Antibody Fv design against a putative pterin-4-alpha-carbinolamine dehydratase from Pseudomonadota

Target sequence: MLELLSTDARAALAASGWAPTAGRDAIRKRYQFADFNAAFSFMTRVALKAELMNHHPEWSNSWNVVDITLSTHDANGLTSHDETLAHFIDKAARIAN

Starting Fv, with heavy (H:) and light (L:) chains each numbered sequentially: VH: QVQLVQSGAEVQKPGASVKVSCKASGYTFTDNDMNWVRQATGQGLEWMGWMNPKSGETGYAQKFQGRVTLTRNTSISTAYMELTSLRSEDTAVYYCATWVRPKEDPDRDDMYWGQGTLVTVSS VL: DIQLTQSPSSLSASVGDSVTITCRASQGVGWGLAWYQQRPGKVPEVLIYAVTIRQSGVPSRFSGSGSGTDFTLTISSLQPEDVATYYCQKNSKYSKTFGQGTRLEIK

Structure prediction before any mutation:
Amino acid sequence: MLELLSTDARAALAASGWAPTAGRDAIRKRYQFADFNAAFSFMTRVALKAELMNHHPEWSNSWNVVDITLSTHDANGLTSHDETLAHFIDKAARIAN
Amino acid sequence: QVQLVQSGAEVQKPGASVKVSCKASGYTFTDNDMNWVRQATGQGLEWMGWMNPKSGETGYAQKFQGRVTLTRNTSISTAYMELTSLRSEDTAVYYCATWVRPKEDPDRDDMYWGQGTLVTVSS
Amino acid sequence: DIQLTQSPSSLSASVGDSVTITCRASQGVGWGLAWYQQRPGKVPEVLIYAVTIRQSGVPSRFSGSGSGTDFTLTISSLQPEDVATYYCQKNSKYSKTFGQGTRLEIK
């Protein structure tokens, strides 16, 4: 059983620009790229990691913007899986820019 | 402007069913879960359930499981709450409510409520 | 289901006072906690979500705090328009339970 993230882990995610969401224990971040190719390449990298982890984001894309929400449904909140994927996503975003 | 407009007041007999509608405008209906909340006169708020308009997936409060059905018609941006086997305790104001992300601040959510629908269950 | 218990059930205070309302959850809720205000005869409105985040247009005299199972809504410099019932709510995918409410009156 995965535990919910500690206060310290949550503060670190917030400092990296992940914002709490309303309606449930989740985090969200918006990324903007130069064009659609950059946004889609970013999403492709994230999709491969997500499948490897068996932990998938809720997300949408419009042109060069990608909106990503993370939460662990089985835990009803944020877990280490969300933390790990969030770090990877931020890393992937830096490469795509 | 985000707006949720609910159907008018209803009077029902015990044992009947009621279906309340909630028409959404001013945002993309399928992007946000719709919640239903009720409040009996002089009482607190009771969450009934949520419905995802894109997929139709629902989650119901245990108290209402088996009696409530949440649905939608995406072509007219309308959510529905149906409550069956009505009893006098179901007399309440029923609200729809949703969270919407403002375009100008994508890290925030704002909540919008319908005006409420009074359902009276009387002998 | 997670149970929420608010304290006090009601309170009376003067304009300018600082008041606190507490919400205790039967188990940890992370950031899945919100506070609502319902003025007499009005529809409910959210004040704070994700424990600390004020909704647009909510005055800064309203603040939320807490973690784990214990959460607090604080109203500083109470105003006459703050007469209302206040609710906490646990927000998760499967359960969005409200506390029983706290009625605030102005002396």
């Amino acid at each position: 059983m995965l535990e919910l993230l500690s206060t310290d882990a949550r503060a670190a995610l917030a400092a990296s620009g992940w914002a709490p969401t309303a309606g449930r224990d989740a985090i969200r971040k918006r990324y903007q790229f130069a064009d659609f190719n950059a946004a889609f390449s970013f999403m492709t990298r994230v999709a491969l990691k997500a499948e490897l982890m068996n932990h998938h984001p809720e997300w949408s894309n419009s042109w060069n913007v990608v909106d990503i929400t993370l939460s662990t449904h089985d835990a009803n909140g944020l877990t280490s899986h969300d933390e790990t994927l969030a770090h990877f996503i931020d890393k992937a975003a830096r490469i795509a820019n | 402007q985000v707006q949720l407009v609910q159907s008018g007041a209803e009077v029902q007999k015990p044992g009947a069913s009621v279906k309340v509608s909630c028409k959404a405008s001013g945002y993309t209906f399928t992007d946000n879960d719709m919640n239903w909340v009720r409040q009996a006169t002089g009482q607190g708020l009771e969450w009934m359930g949520w419905m995802n308009p894109k997929s139709g997936e629902t989650g119901y409060a245990q108290k209402f499981q088996g009696r409530v059905t949440l649905t939608r018609n995406t072509s007219i941006s309308t959510a529905y709450m149906e409550l069956t086997s009505l009893r006098s305790e179901d007399t309440a104001v029923y609200y729809c409510a949703t969270w919407v992300r403002p375009k100008e601040d994508p890290d925030r959510d704002d909540m919008y409520w319908g005006q409420g629908t009074l359902v009276t269950v009387s002998s | 289901d997670i149970q929420l218990t608010q304290s006090p059930s009601s309170l009376s205070a003067s304009v300018g006072d600082s008041v606190t309302i507490t919400c205790r959850a039967s188990q940890g809720v992370g950031w899945g906690l919100a506070w609502y205000q319902q003025r007499p005869g009005k529809v409910p409105e959210v004040l704070i979500y994700a424990v600390t985040i004020r909704q647009s247009g909510v005055p800064s005299r309203f603040s939320g705090s807490g973690s784990g199972t214990d959460f607090t809504l604080t109203i500083s410099s109470l105003q006459p328009e703050d007469v209302a019932t206040y609710y906490c709510q646990k927000n998760s995918k499967y359960s969005k339970t409200f506390g029983q409410g706290t009625r605030l009156e102005i002396k």

All structures and binding effects here are computational predictions, not experimental measurements.

Candidate 1. Changing H:aspartate 107 to asparagine (CDR-H3) and L:asparagine 91 to aspartate (CDR-L3) is predicted to improve binding. Position H:107 rests against target Ala19 either way. L:Asp91 keeps its predecessor's contact with target Gly23 and adds hydrogen bonds to the backbone of Gly23 and Arg24. L:Lys93 also meets Arg24, while H:Arg108 loses its backbone hydrogen bond to target Arg28. A firmer hold on the target loop may explain the gain, but neither change is isolated. Both enter the current lead.

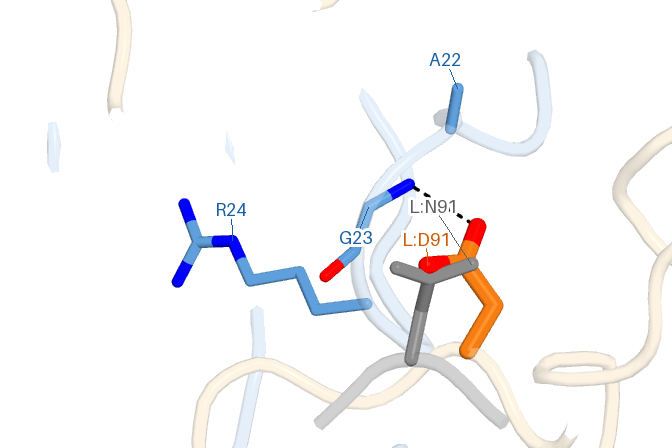
L:asparagine 91 to aspartate near target Ala22, Gly23 and Arg24, with the old side chain gray, the new one orange and target residues blue. Throughout, dashed lines are the polar contacts of just the one model drawn; only those that persist from model to model count as bonds in the text.

Candidate 2. With H:aspartate 109 to asparagine (CDR-H3) and L:tyrosine 49 to phenylalanine (framework), the Fv ranks far worse. H:Asp109 forms a salt bridge with target Arg28 and a hydrogen bond to the Ala22 backbone, and L:Tyr49 lies against target Thr21 and Ala22. The changes remove a charge and a hydroxyl, and no reliable pose remains to show which matters.

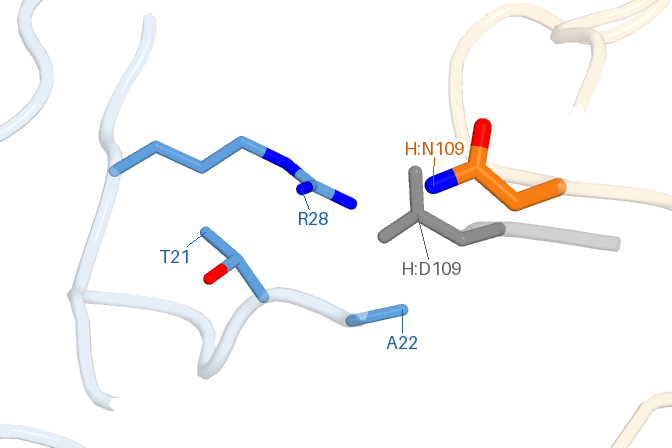
H:aspartate 109 to asparagine, overlaid on the earlier pose, with target Thr21, Ala22 and Arg28.

Candidate 3. H:asparagine 52 to aspartate, in CDR-H2, ranks better and joins the current lead. Neither side chain touches the target consistently, and the light chain loses contacts with target Arg24 and Asn76. The contacts do not explain the gain, though long-range attraction to this arginine-rich site is possible.

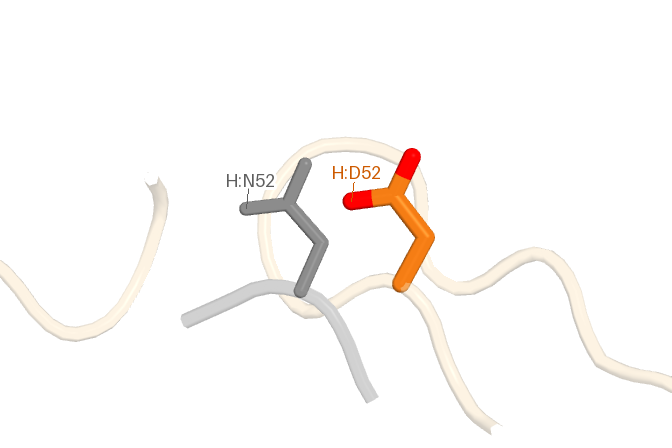
H:asparagine 52 to aspartate, with no target residue near enough to draw.

Candidate 4. Together, L:tryptophan 31 to proline (CDR-L1) and L:tyrosine 49 to glycine are predicted to impair binding severely. L:Trp31 spreads its indole across target Arg10, Pro20, Ile27 and Leu78, a largely nonpolar surface. Removing both aromatic rings probably costs much of the light chain's packing, and the model cannot place the variant with confidence.

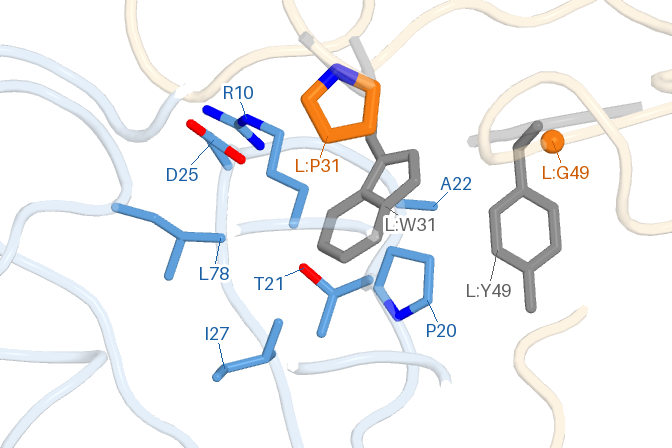
L:tryptophan 31 to proline and L:tyrosine 49 to glycine, overlaid on the earlier pose, with target Arg10, Pro20, Thr21, Ala22, Asp25, Ile27 and Leu78.

Candidate 5. H:arginine 108 to lysine, in CDR-H3, is predicted to bind worse. In the current lead this residue again makes a backbone hydrogen bond to target Arg28, and lysine keeps both that bond and the charge. The contacts leave the loss unexplained; arginine may help shape its own loop.

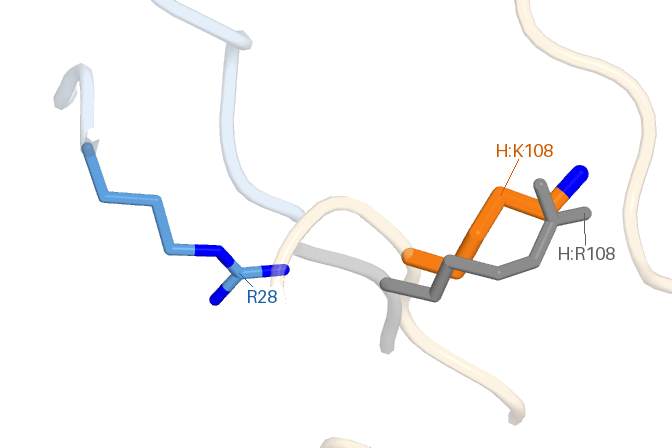
H:arginine 108 to lysine beside target Arg28.

Candidate 6. Combining H:arginine 101 to tyrosine (CDR-H3) with L:lysine 96 to threonine (CDR-L3) makes the Fv much less likely to bind, by the model. H:Arg101 lies against target Arg28 despite their like charges, whereas tyrosine contacts Ala22 and bonds to its backbone. Threonine, shorter than L:Lys96, loses the hydrogen bond to the target Gly23 backbone. New light-chain contacts with target Asp25 and His73 do not compensate, and either change could be responsible.

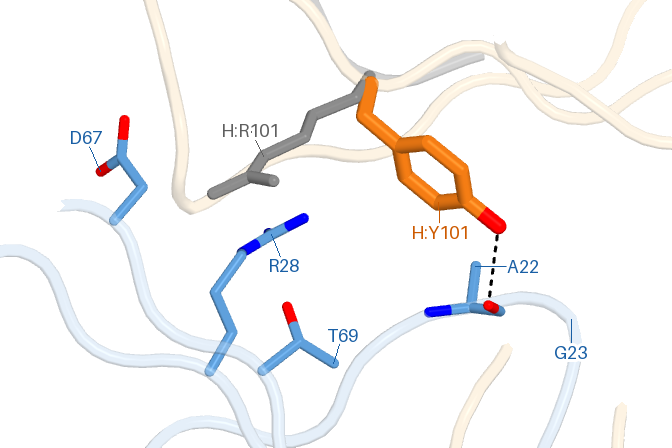
H:arginine 101 to tyrosine among target Ala22, Gly23, Arg28, Asp67 and Thr69.

Candidate 7. On its own, L:tyrosine 49 to methionine ranks far worse. The ring's packing on target Thr21 and Ala22 gives way to an uncertain pose. Methionine is hydrophobic but flexible, which suggests that this stretch of loop needs a flat, rigid partner.

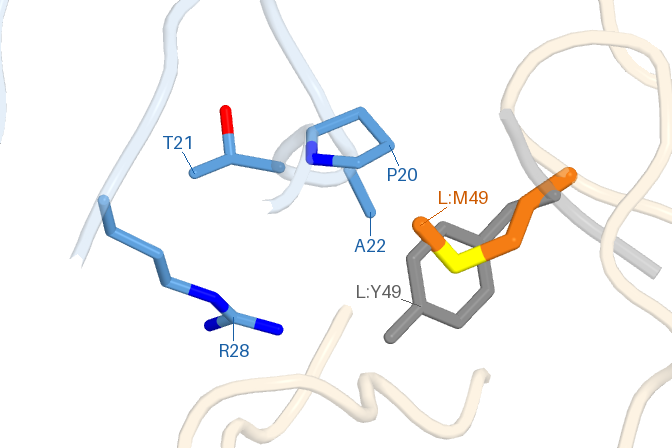
L:tyrosine 49 to methionine near target Pro20, Thr21, Ala22 and Arg28.

Candidate 8. H:aspartate 109 to glutamate is predicted to impair binding. Glutamate keeps the salt bridge to target Arg28 and the hydrogen bond to Ala22, and also touches Thr21. The light chain even gains hydrogen bonds to target Arg24, Asp25 and Asn76. The contacts do not account for the decline, though the longer side chain may fit with more strain.

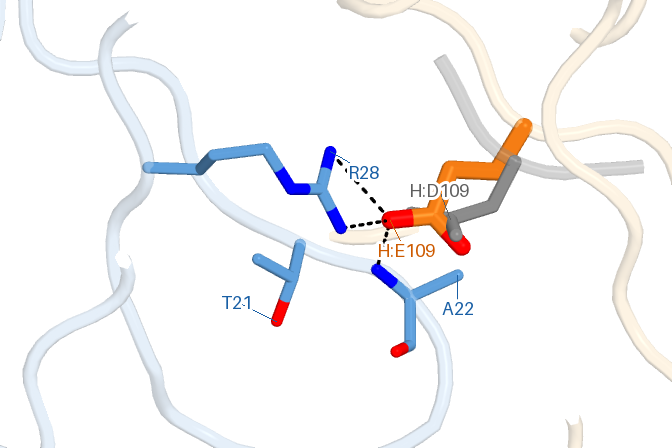
H:aspartate 109 to glutamate with target Thr21, Ala22 and Arg28.

Candidate 9. With L:tyrosine 49 to asparagine, the Fv is predicted to bind much worse. No dependable pose emerges. A small amide can form hydrogen bonds, but it probably cannot cover target Thr21 and Ala22 as the ring does.

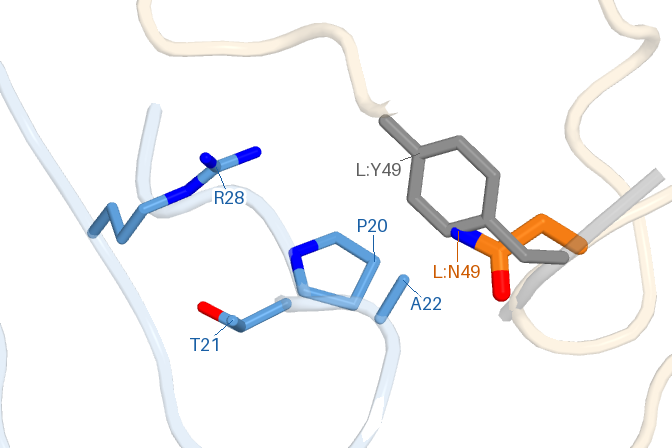
L:tyrosine 49 to asparagine near target Pro20, Thr21, Ala22 and Arg28.

Candidate 10. The pair H:proline 106 to glutamate (CDR-H3) and L:isoleucine 53 to leucine (CDR-L2) ranks far worse. H:Pro106 sits against target Arg30 and makes a backbone hydrogen bond to Arg28, while L:Ile53 touches target Pro20. Glutamate might seem suited to the arginines, yet the variant has no settled pose. Lost loop rigidity or altered packing on Pro20 could be the cause.

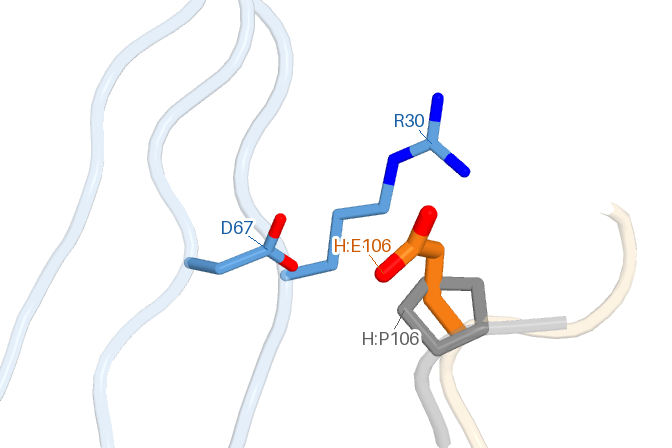
H:proline 106 to glutamate beside target Arg30 and Asp67.

Candidate 11. H:proline 106 to threonine with L:tyrosine 49 to glutamate is far less likely to bind, by the model. The supports for target Arg30 and for Thr21 and Ala22 change together, and the pose becomes uncertain. Losing the tyrosine could suffice, so this says little about the proline.

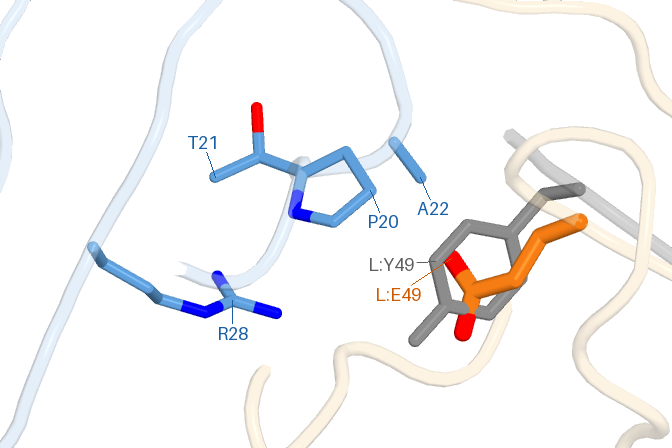
L:tyrosine 49 to glutamate, overlaid on the earlier pose, with target Pro20, Thr21, Ala22 and Arg28.

Candidate 12. Changing H:asparagine 107 back to aspartate and L:tyrosine 94 to aspartate (CDR-L3) leaves predicted binding about the same. H:Asn107 only grazes target Ala19, Arg28, Lys29 and Arg30, and aspartate settles against Ala19. Position L:94 touches target Asn76 either way, while L:Lys93 loses a backbone hydrogen bond to Gly23. Neither new charge finds a salt bridge, and the current lead stands.

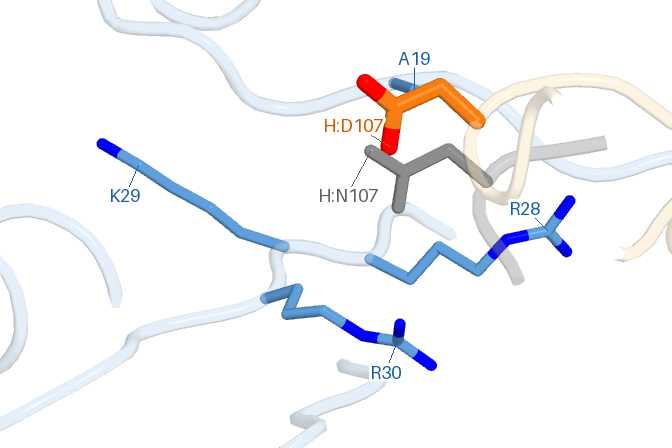
H:asparagine 107 to aspartate with target Ala19, Arg28, Lys29 and Arg30.

Candidate 13. L:tryptophan 31 to isoleucine is predicted to impair binding sharply. Isoleucine retains the contact with target Arg10 but loses Pro20, Ile27 and Leu78. The breadth of the indole, beyond its hydrophobicity, appears to be what this patch needs.

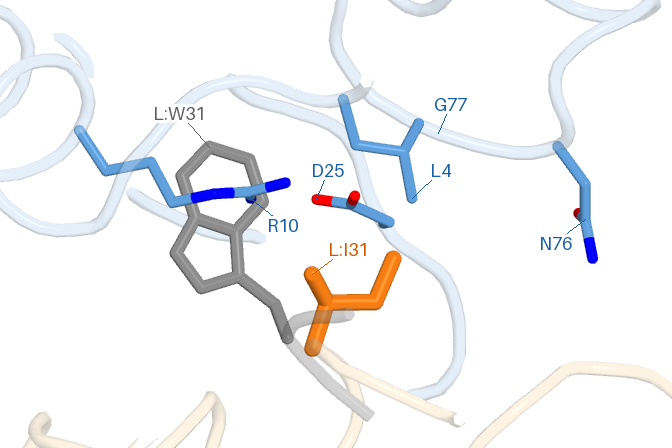
L:tryptophan 31 to isoleucine, the old binder overlaid on the new pose, with target Leu4, Arg10, Asp25, Asn76 and Gly77.

Candidate 14. L:tyrosine 49 to aspartate ranks far worse. The model finds no trustworthy placement once the ring leaves target Thr21 and Ala22. As with methionine and asparagine, missing aromatic packing is the likely reason, and a negative charge near target Arg28 is no substitute.

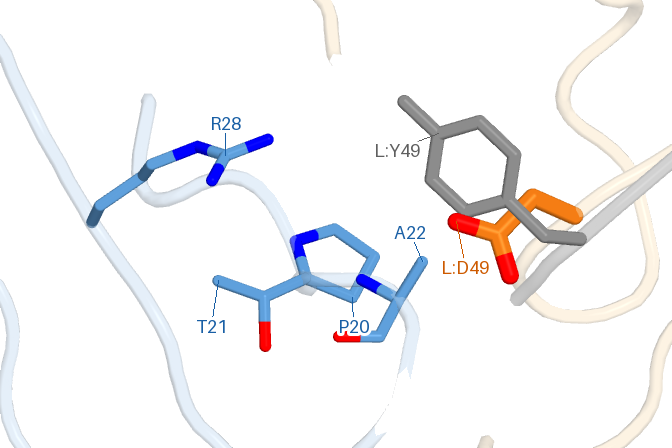
L:tyrosine 49 to aspartate, overlaid on the earlier pose, with target Pro20, Thr21, Ala22 and Arg28.

Candidate 15. In CDR-H3, H:proline 102 to serine with H:lysine 103 to glutamate is predicted to bind better, and both pass into the current lead. Neither position has a lasting target contact before or after. The only new proximity, H:Arg101 to target Arg30, pairs like charges and does not explain the gain. Altered loop shape or a more negative charge may help, but the changes cannot be separated.

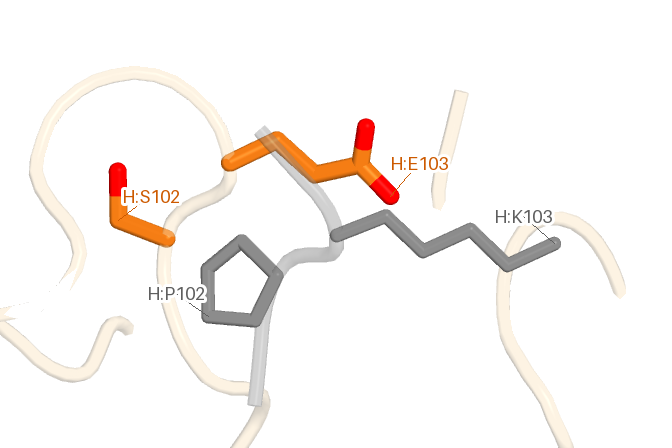
H:lysine 103 to glutamate and H:proline 102 to serine, with no target residue near enough to draw.

Candidate 16. Alone, L:tyrosine 94 to aspartate ranks about level with the current lead and is not kept. Both residues touch target Asn76, so the ring seems dispensable here. Read with candidate 12, this also suggests that the choice between asparagine and aspartate at H:107 matters little.

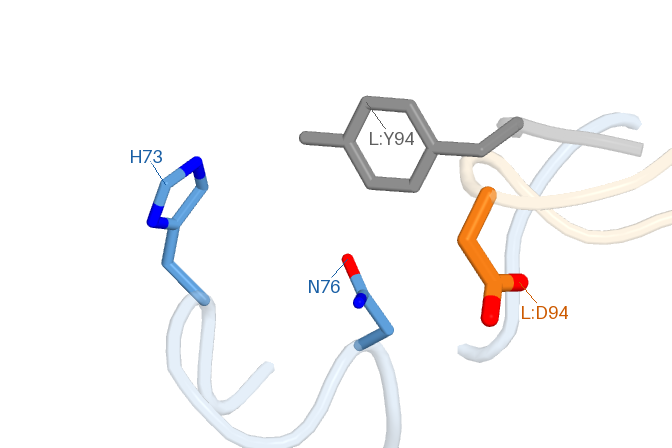
L:tyrosine 94 to aspartate near target His73 and Asn76.

Candidate 17. L:tyrosine 94 to proline is more likely to bind, by the model, and becomes the current lead. Proline keeps the contact with target Asn76, while L:Asp91 loses its packing on Gly23 and L:Lys93 its backbone hydrogen bond there. No new contact explains the gain. Since aspartate made no difference, proline's stiffening of CDR-L3 is a plausible cause.

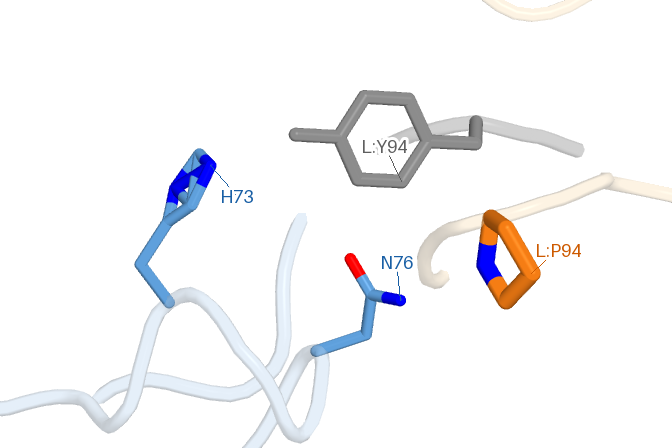
L:tyrosine 94 to proline near target His73 and Asn76.

Candidate 18. H:aspartate 109 to asparagine, now alone, is predicted to bind far worse. Asparagine still touches target Ala22 but loses the backbone hydrogen bond there and the salt bridge to Arg28. Given the milder loss with glutamate, charge appears to matter more than length. This change could explain candidate 2 by itself, leaving phenylalanine at L:49 unresolved.

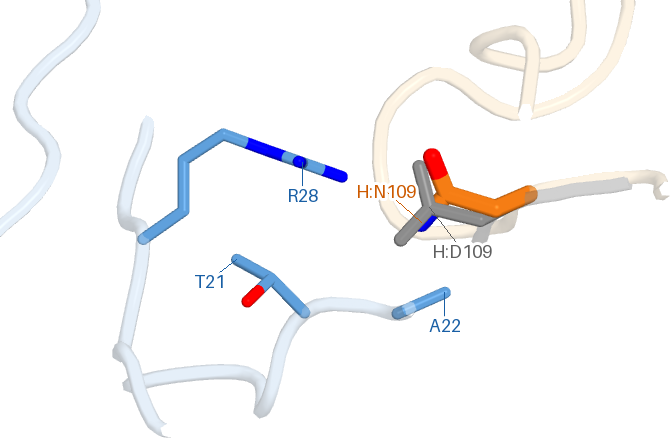
H:aspartate 109 to asparagine with target Thr21, Ala22 and Arg28.

The best design overall is candidate 17, which ranks far better than the start and has a confidently predicted interface. It carries H:Asp52, H:Ser102, H:Glu103, H:Asn107, L:Asp91 and L:Pro94.

Final sequence: VH: QVQLVQSGAEVQKPGASVKVSCKASGYTFTDNDMNWVRQATGQGLEWMGWMDPKSGETGYAQKFQGRVTLTRNTSISTAYMELTSLRSEDTAVYYCATWVRSEEDPNRDDMYWGQGTLVTVSS VL: DIQLTQSPSSLSASVGDSVTITCRASQGVGWGLAWYQQRPGKVPEVLIYAVTIRQSGVPSRFSGSGSGTDFTLTISSLQPEDVATYYCQKDSKPSKTFGQGTRLEIK

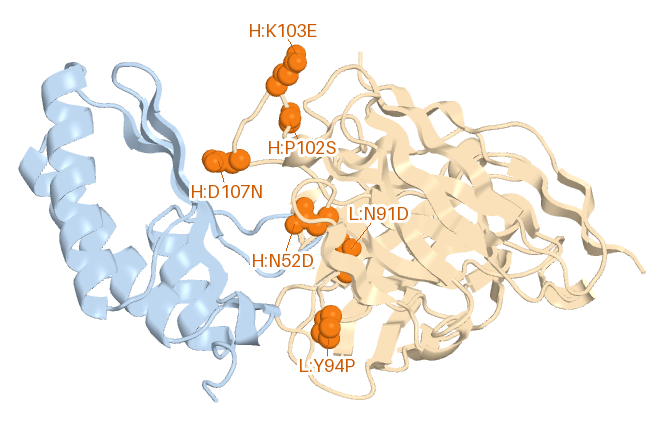
The final complex, with the target pale blue, the binder pale orange and side chains that differ from the start as orange spheres.

Against this target, the predictions favor a binder that grips the loop from Ala19 to Asp25 and the neighboring Arg28. The clearest needs are a short carboxylate at H:109 to bridge target Arg28 and the Ala22 backbone, tyrosine at L:49 against Thr21 and Ala22, and tryptophan at L:31 across Arg10, Ala14, Pro20, Ile27 and Leu78. Arginine is preferred to lysine at H:108.

The best design also hydrogen-bonds the target Gly23 backbone through L:Asp91 and L:Lys96, pairs H:Arg101 with target Asp67, and packs H:Pro106 on Arg30 and L:Ile53 on Pro20. These positions were changed only in pairs, so their individual worth is uncertain. Predicted gains also come from the margins, with proline at L:94, aspartate at H:52 and the H:Ser102 and H:Glu103 pair, although added negative charge does not help everywhere. The predictions argue against neutralizing or lengthening H:Asp109, and against replacing L:Tyr49 or L:Trp31 with nonaromatic side chains.